# Minibinder design against Xylella fastidiosa acetylglutamate kinase

The target was acetylglutamate kinase from Xylella fastidiosa, possibly a single domain of it. Its site combined a strand, a loop and a neighbouring helix. All structures and binding effects described here were computed, and none was measured.

Target sequence: MGSSHHHHHHSSGLVPRGSHMVIRATTWKDLDLPRLQHLIQSSFRRTLIPHYFETTPLLRAYVSENYRAAVILTKLGNVPYLDKFAVLDDAQGEGLGRAVWSIMREETPQLFWRSRHNNQANAFYYAESDGYYKQDHWKIFWNGLHHFQQIQQCVAHCTQHPPTLID

Starting binder, 67 residues: MLEEFLKKHNLSIEKDEKDPNSLIIKDGDKTSRIKVEASELNGKISEFSEELQKSLIEYIKVMFGVK

This is the structural model for those sequences.
């Protein structure tokens, strides 16, 4: 009873960045999931698969306190996977996406992710990545990976991972 | 070794102008950028260590589907 009480107060937190406050969470329970779902679906203009939050193994999430930008890291292999980077259109000029991204990067020396060929964030991804692999179907990016075998494993995870957005 | 492999498969490797520790590998519509240790990049690609050249060939074979 008592030890869980103390750890509960430190299980998540608010991280300031400039004029922004960012929620750092390691469990879905610390987030307002309806607001987060709206953010993701609005940002991508697509629908999340059924039971996304119940079936997705969260590693960490960084969500602006007004739920207008989010980074979601999940467990896909041994390197943190950037599952979602969502920013509302009306927040694009406020640096909010950069704020959640930079906070995540300070704690995440290694990561990998994928995007579609028409993703509006691709220019940002090319600029922010250490390496990439581009072909017809996927653009796959990574940071902090220097061993070719590790890179190959991350790319394989990306090509095998099913879509989490539909429509 | 690497140069012969690249010629055989009509591939190119160039150093990234904006990041001296990165290589750009191209095969038609497939492109990859990889970062390598600075100590591994010391001139022309023919002058890379034998270990790096073998690793790059294996990377290209797996990632680009080249035999």
């Amino acid at each position: 009873m008592g030890s869980s009480h103390h750890h509960h107060h430190h299980s998540s937190g608010l991280v300031p960045r400039g004029s922004h406050m960012v929620i750092r969470a390691t469990t879905w329970k610390d987030l307002d999931l309806p607001r987060l779902q709206h953010l993701i679906q609005s940002s991508f203009r697509r629908t999340l698969i059924p039971h996304y939050f119940e079936t997705t193994p969260l590693l960490r999430a960084y969500v602006s306190e007004n739920y207008r930008a989010a980074v979601i890291l999940t467990k896909l292999g041994n390197v943190p996977y950037l599952d979602k980077f969502a920013v509302l259109d009306d927040a694009q000029g406020e640096g909010l996406g950069r704020a959640v991204w930079s906070i995540m990067r300070e704690e995440t020396p290694q990561l990998f992710w994928r995007s579609r060929h028409n993703n509006q964030a691709n220019a940002f991804y090319y600029a922010e990545s250490d390496g990439y692999y581009k072909q017809d179907h996927w653009k796959i990016f990574w940071n902090g990976l220097h061993h070719f075998q590790q890179i190959q494993q991350c790319v394989a995870h990306c090509t095998q991972h099913p879509p989490t957005l539909i429509d | 070794m690497l140069e012969e492999f690249l010629k055989k498969h009509n591939l190119s490797i160039e150093k990234d102008e904006k990041d001296p520790n990165s290589l750009i590998i191209k095969d038609g519509d497939k492109t990859s950028r990889i970062k390598v240790e600075a100590s591994e990049l010391n001139g022309k690609i023919s002058e890379f260590s034998e270990e790096l050249q073998k690793s790059l060939i294996e990377y290209i074979k797996v990632m680009f589907g080249v035999k």

The target's strand ran from D130 to K134, with W142 nearby. Its loop held L145, H146 and H147, and its helix presented F148, I151, Q152 and V155. The binder's third strand paired with the target strand through the backbones of T31 and R33, while its second helix lay against target F148, Q152, V155 and Y133. Each candidate carried changes to the incumbent, the best binder up to that point.

## The second helix and the paired strand

The first candidate combined S to N at position 55 with Y to D at position 59 and was predicted to bind much worse. Both original helix residues had packed on target F148, and the variant had no reliable placement. Trading an aromatic ring for a short carboxylate probably left that nonpolar surface poorly covered, although N55 may have contributed.

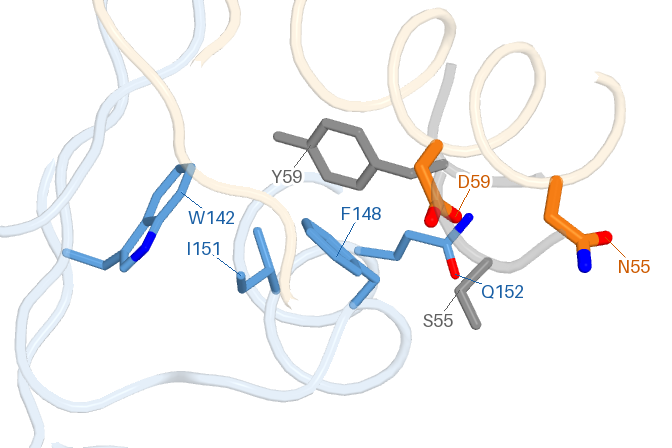
Y59D and S55N near target W142, F148, I151 and Q152, with old side chains gray, new ones orange and target residues blue. Here and below, any dashes link polar atoms that lie close in one sampled model; only those that persist from model to model count as bonds in the text.

With S to M at position 32 and K to N at position 35, computed binding fell steeply. Binder S32 had hydrogen-bonded to the backbone of target Y132 and rested against Y133, while K35, in the following loop, had lain on target D130 and H146. No dependable pose emerged. Methionine lacks serine's hydroxyl and may have crowded the paired strands.

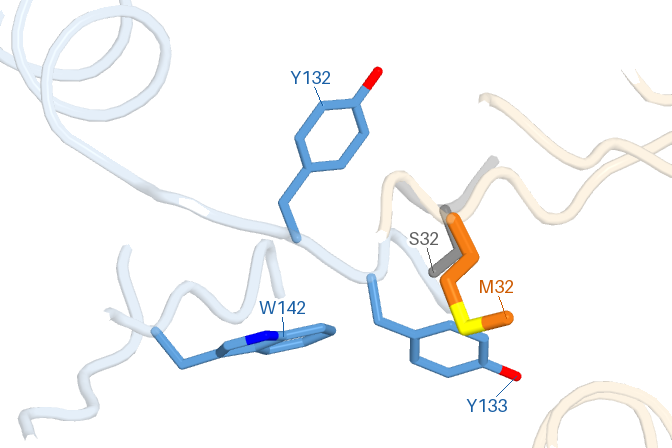
S32M with target Y132, Y133 and W142.

K to Y at position 35, together with L to A at position 52, was predicted to be severely damaging, and the binder's position became uncertain. Tyrosine removed a flexible positive side chain from beside the acidic target D130. Binder L52 had no steady target contact, but shrinking it could have loosened the second helix's packing.

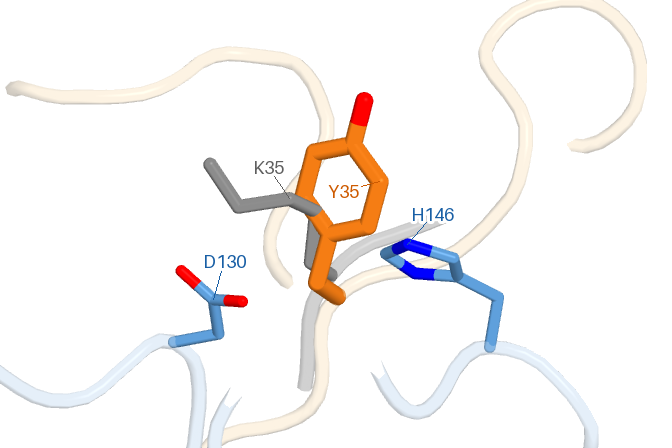
K35Y with target D130 and H146.

A candidate carrying Y to L at position 59 and M to K at position 63 was predicted to bind far worse. Binder M63 had packed on target Y133, Q152 and V155, with a hydrogen bond from its backbone to Y133. The model could not place the variant with confidence. Lysine plausibly brought a charge into a largely nonpolar patch just as leucine reduced the cover over target F148.

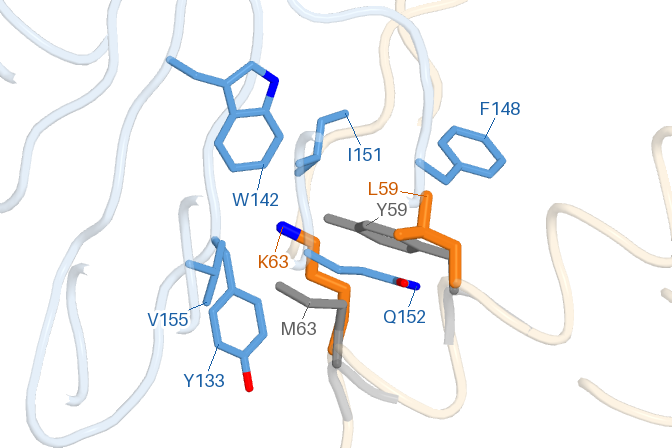
Y59L and M63K laid onto the earlier design's pose, with target Y133, F148, I151, Q152 and V155.

Computed binding also dropped sharply for S to D at position 32 with R to K at position 33. Binder R33 had hydrogen-bonded to target S129 and the backbones of Y126, S129 and D130, besides pairing with Y132. Lysine offers fewer donors, and aspartate cannot donate a bond as serine's hydroxyl does. With no trustworthy pose, either remained a possible cause.

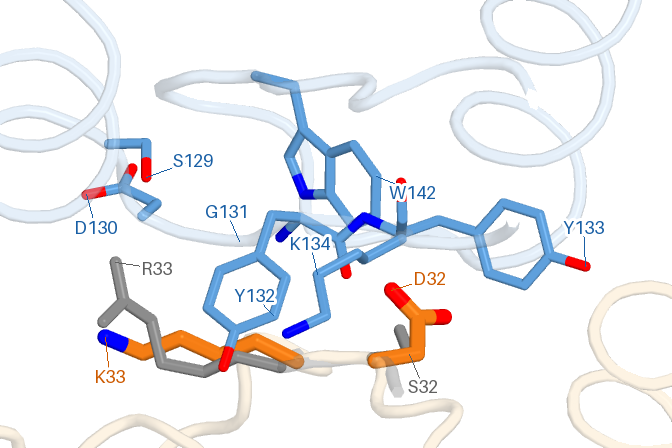
R33K and S32D laid onto the earlier design's pose, with target S129 through K134 and W142.

## The strand's ends and the surrounding packing

K to E at position 30 and L to K at position 52 gave a candidate predicted to bind worse. Binder K30 had only grazed the target, whereas E30 packed on target Y133 and hydrogen-bonded to it. Binder K35 gained bonds to the target backbone, but R33 lost one and I34 left target F148. The gains did not explain the decline. K52 made no steady target contact, so its charge may have disturbed the binder's own packing.

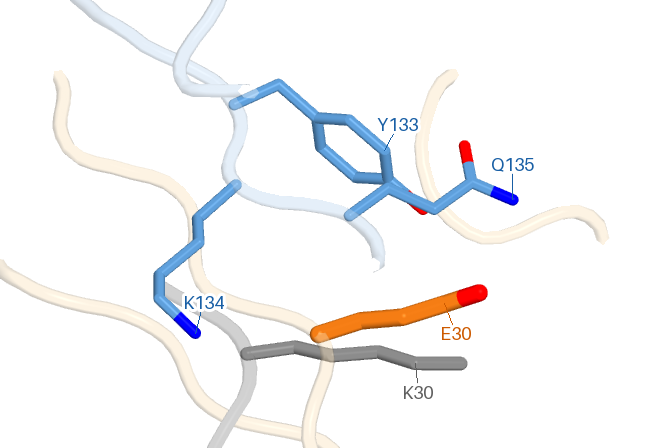
K30E with target Y133, K134 and Q135.

The pairing of L to W at position 52 with F to L at position 64 was predicted to be highly damaging and yielded no convincing complex. Binder F64 had packed on target Y133, a ring-to-ring contact that leucine cannot reproduce. Tryptophan may also have been too large for its place in the helix.

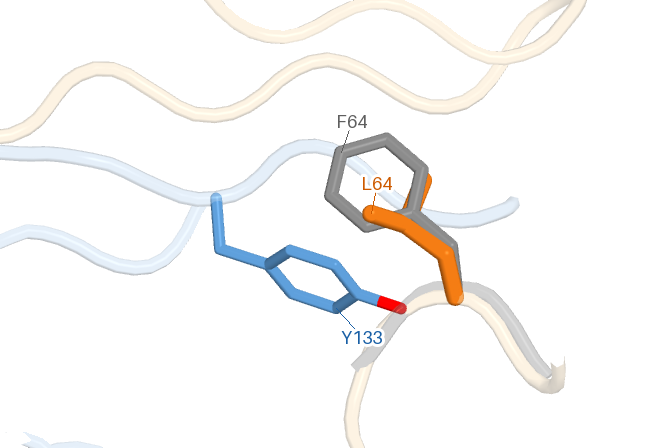
F64L with target Y133.

Computed binding went far down with K to D at position 35 and S to K at position 55, and the docking was unresolved. Aspartate would put a negative charge near target D130, where lysine had been complementary. The new K55 would bring a long, charged side chain to the ring of target F148, where a compact serine had sat.

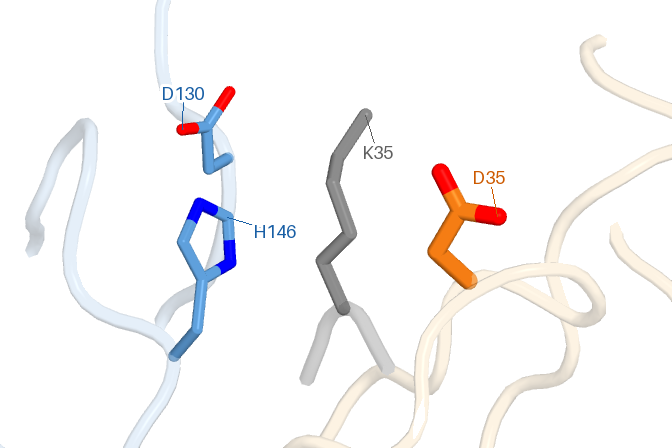
K35D laid onto the earlier design's pose, with target D130 and H146.

I to P at position 34 with E to R at position 37 was predicted to bind much worse, again without a settled pose. Binder I34 had packed on target F148, while E37 had no steady contact. Proline lacks a backbone NH and fits poorly within strands, so distortion of the pairing strand was a likely explanation.

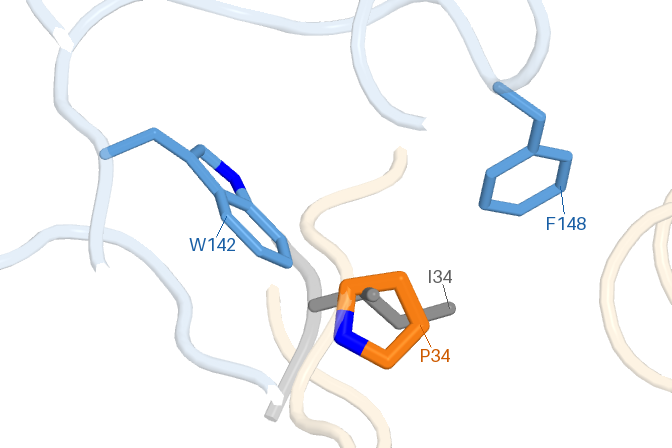
I34P with target W142 and F148.

T to E at position 31 with I to V at position 34 was predicted to bind better. Binder E31 kept threonine's packing on target Y132 and K134 and its backbone bond to K134. It added a hydrogen bond to Y132 and a salt bridge to K134, which suggested that a long acidic side chain suited the spot. Binder V34 still packed on target F148, and Y59 gained contact with target I151. Both changes entered the incumbent, their separate effects unknown.

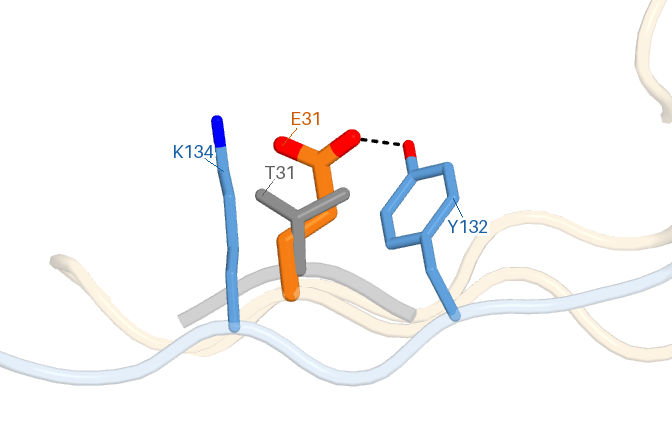
T31E with target Y132 and K134.

## Contacts around target Y132, Y133 and F148

On this new incumbent, S to K at position 32 with F to E at position 64 was predicted to be very damaging. Both original residues had touched target Y133, and their charged replacements left no credible binding mode. Methionine, aspartate and lysine at binder position 32 had now all accompanied steep losses, consistent with a tight space suited to serine, though none was tested alone.

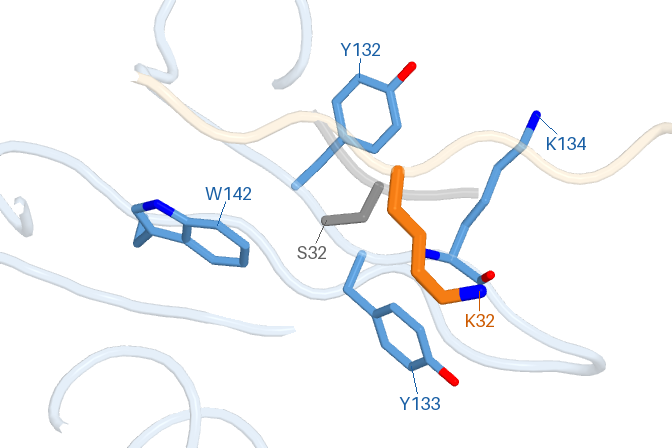
S32K laid onto the earlier design's pose, with target Y132, Y133, K134 and W142.

For D to E at position 29 with Y to N at position 59, computed binding went down by a wide margin. Either acid at binder position 29 only brushed target K134. Binder Y59, however, had spanned target F148, I151 and Q152, and asparagine reached only F148. That shrunken footprint seemed the likelier cause, although binder R33 also lost its bond to the target D130 backbone.

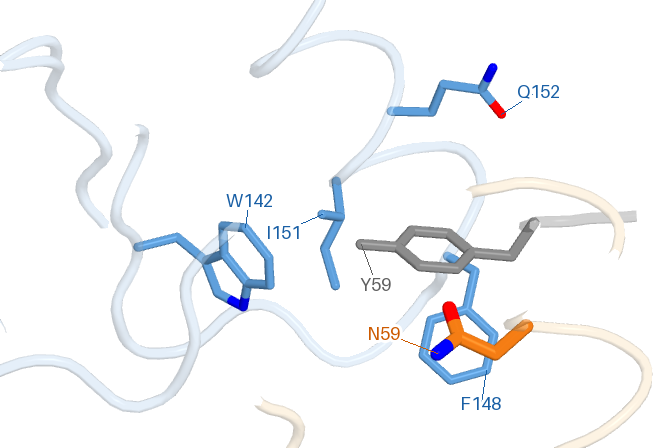
Y59N with target W142, F148, I151 and Q152.

L to I at position 11 with R to K at position 33 was predicted to be advantageous, and both were carried forward. Binder position 11 stayed out of steady contact. K33 kept the backbone pairing with target Y132 and packed on G131 and Y132, but gave up arginine's other hydrogen bonds, so the contacts did not readily explain the gain. The result cast suspicion on D32 in the earlier candidate that also carried K33, although the backgrounds differed.

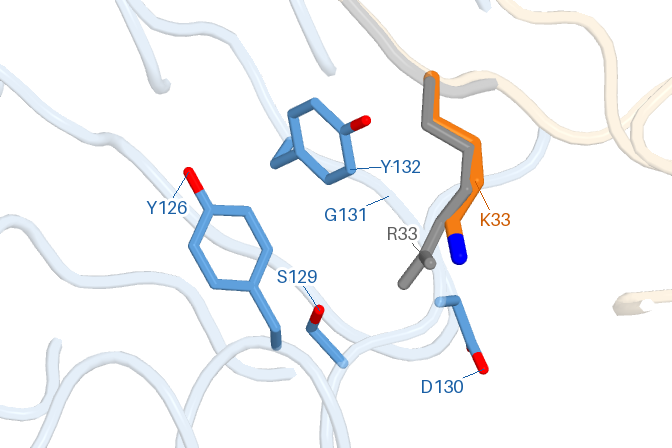
R33K with target Y126, S129, D130, G131 and Y132.

The candidate with K to I at position 33 and L to M at position 52 was predicted to bind far worse. Binder I33 still paired with and packed on target Y132 but lost G131. M52 touched target F148, as L52 did by this stage, and binder K35 gained a bond from its backbone to target H146. Such modest shifts hardly accounted for so large a fall. Position 33 may have preferred a long, positive side chain near target D130.

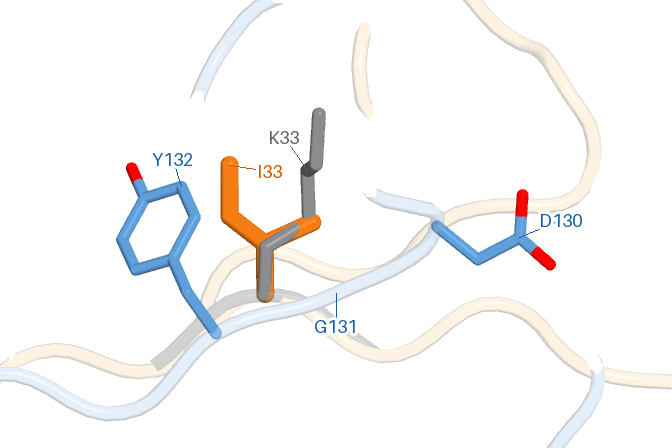
K33I with target D130, G131 and Y132.

## The binder's loop and its flanking contacts

Computed binding went down with V to F at position 36 and Y to L at position 59. Binder V36 no longer had a steady contact, and phenylalanine reached target F148. Yet L59 lost target I151, binder L52 left F148, and binder M63 left target Q152 and V155. The smaller leucine, the bulkier loop or both may have shifted the binder's helix.

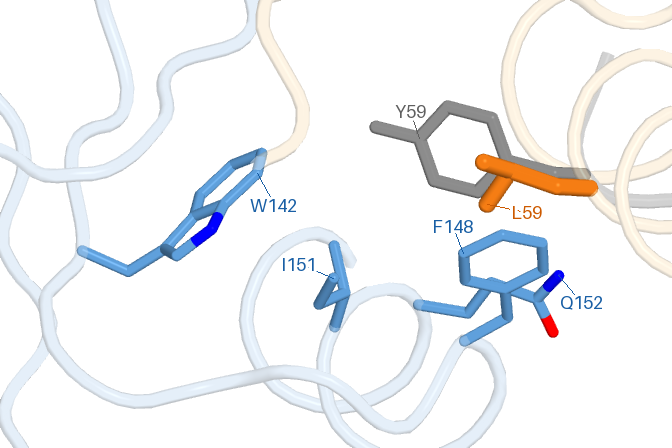
Y59L with target W142, F148, I151 and Q152.

V to P at position 36 with L to F at position 52 was predicted to bind better. Binder F52 packed on target F148 as leucine had, now with an aromatic face. P36 only skimmed target H146, but the neighbouring binder K35 bonded to H146 through its backbone, and binder E37 settled against target H147. Proline may have stiffened the loop in a useful shape. The two changes joined the incumbent together, and neither could be credited alone.

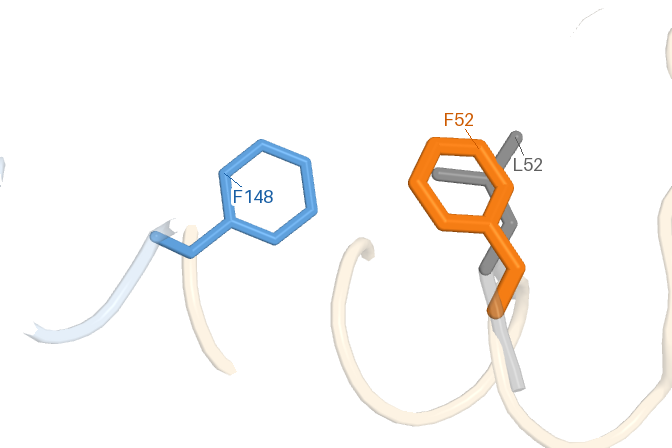
L52F with target F148.

E to D at position 31 with S to M at position 55 was predicted to bind worse. Binder D31 kept the backbone bond to target K134 and formed a salt bridge with it, which the incumbent's E31 no longer showed, but lost the packing and hydrogen bond to target Y132. M55 touched target F148 as serine had, while binder E37 left target H147. Reaching Y132 may have mattered more than pairing charges, though methionine's bulk could also have hurt.

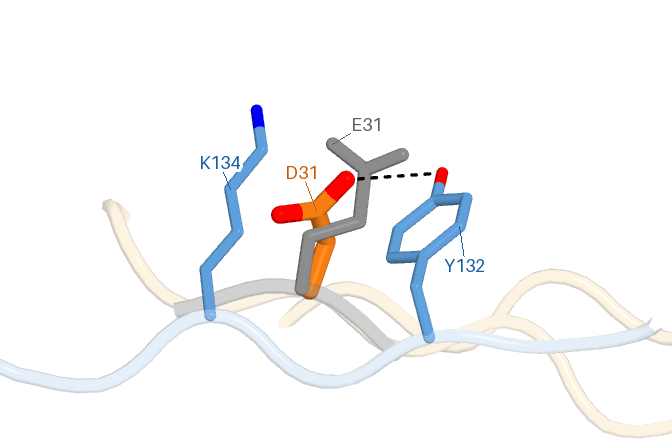
E31D with target Y132 and K134.

## The resulting interface

The best design overall carried L11I, T31E, R33K, I34V, V36P and L52F. It was predicted to bind far better than the starting binder, and its interface was modelled with confidence.

Final sequence: MLEEFLKKHNISIEKDEKDPNSLIIKDGDKESKVKPEASELNGKISEFSEEFQKSLIEYIKVMFGVK

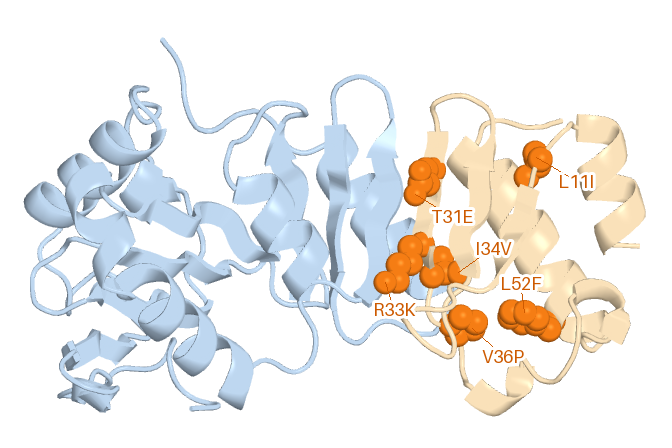
The whole final complex, with the target pale blue, the binder pale orange and side chains that differ from the start as orange spheres.

Because changes came in pairs, preferences at single positions remained inferences. The predictions favored a binder strand paired with target Y132 and K134. It carried a glutamate long enough to reach Y132 at position 31, a small hydroxyl at 32, a flexible positive side chain at 33 and a branched nonpolar one at 34. In the loop, they favored lysine at 35 beside target D130 and accommodated proline at 36.

On the binder's helix, the predictions favored surrounding target F148 with F52, a compact S55, L56 and a broad aromatic Y59 that also reached target I151 and Q152. Binder M63 covered target Y133, Q152 and V155, with F64 also against Y133. They disfavored proline within the strand, larger or charged residues at 32, loss of the positive charge at 33 or 35, smaller residues at 59, and new charges at helix positions 52, 55, 59, 63 and 64.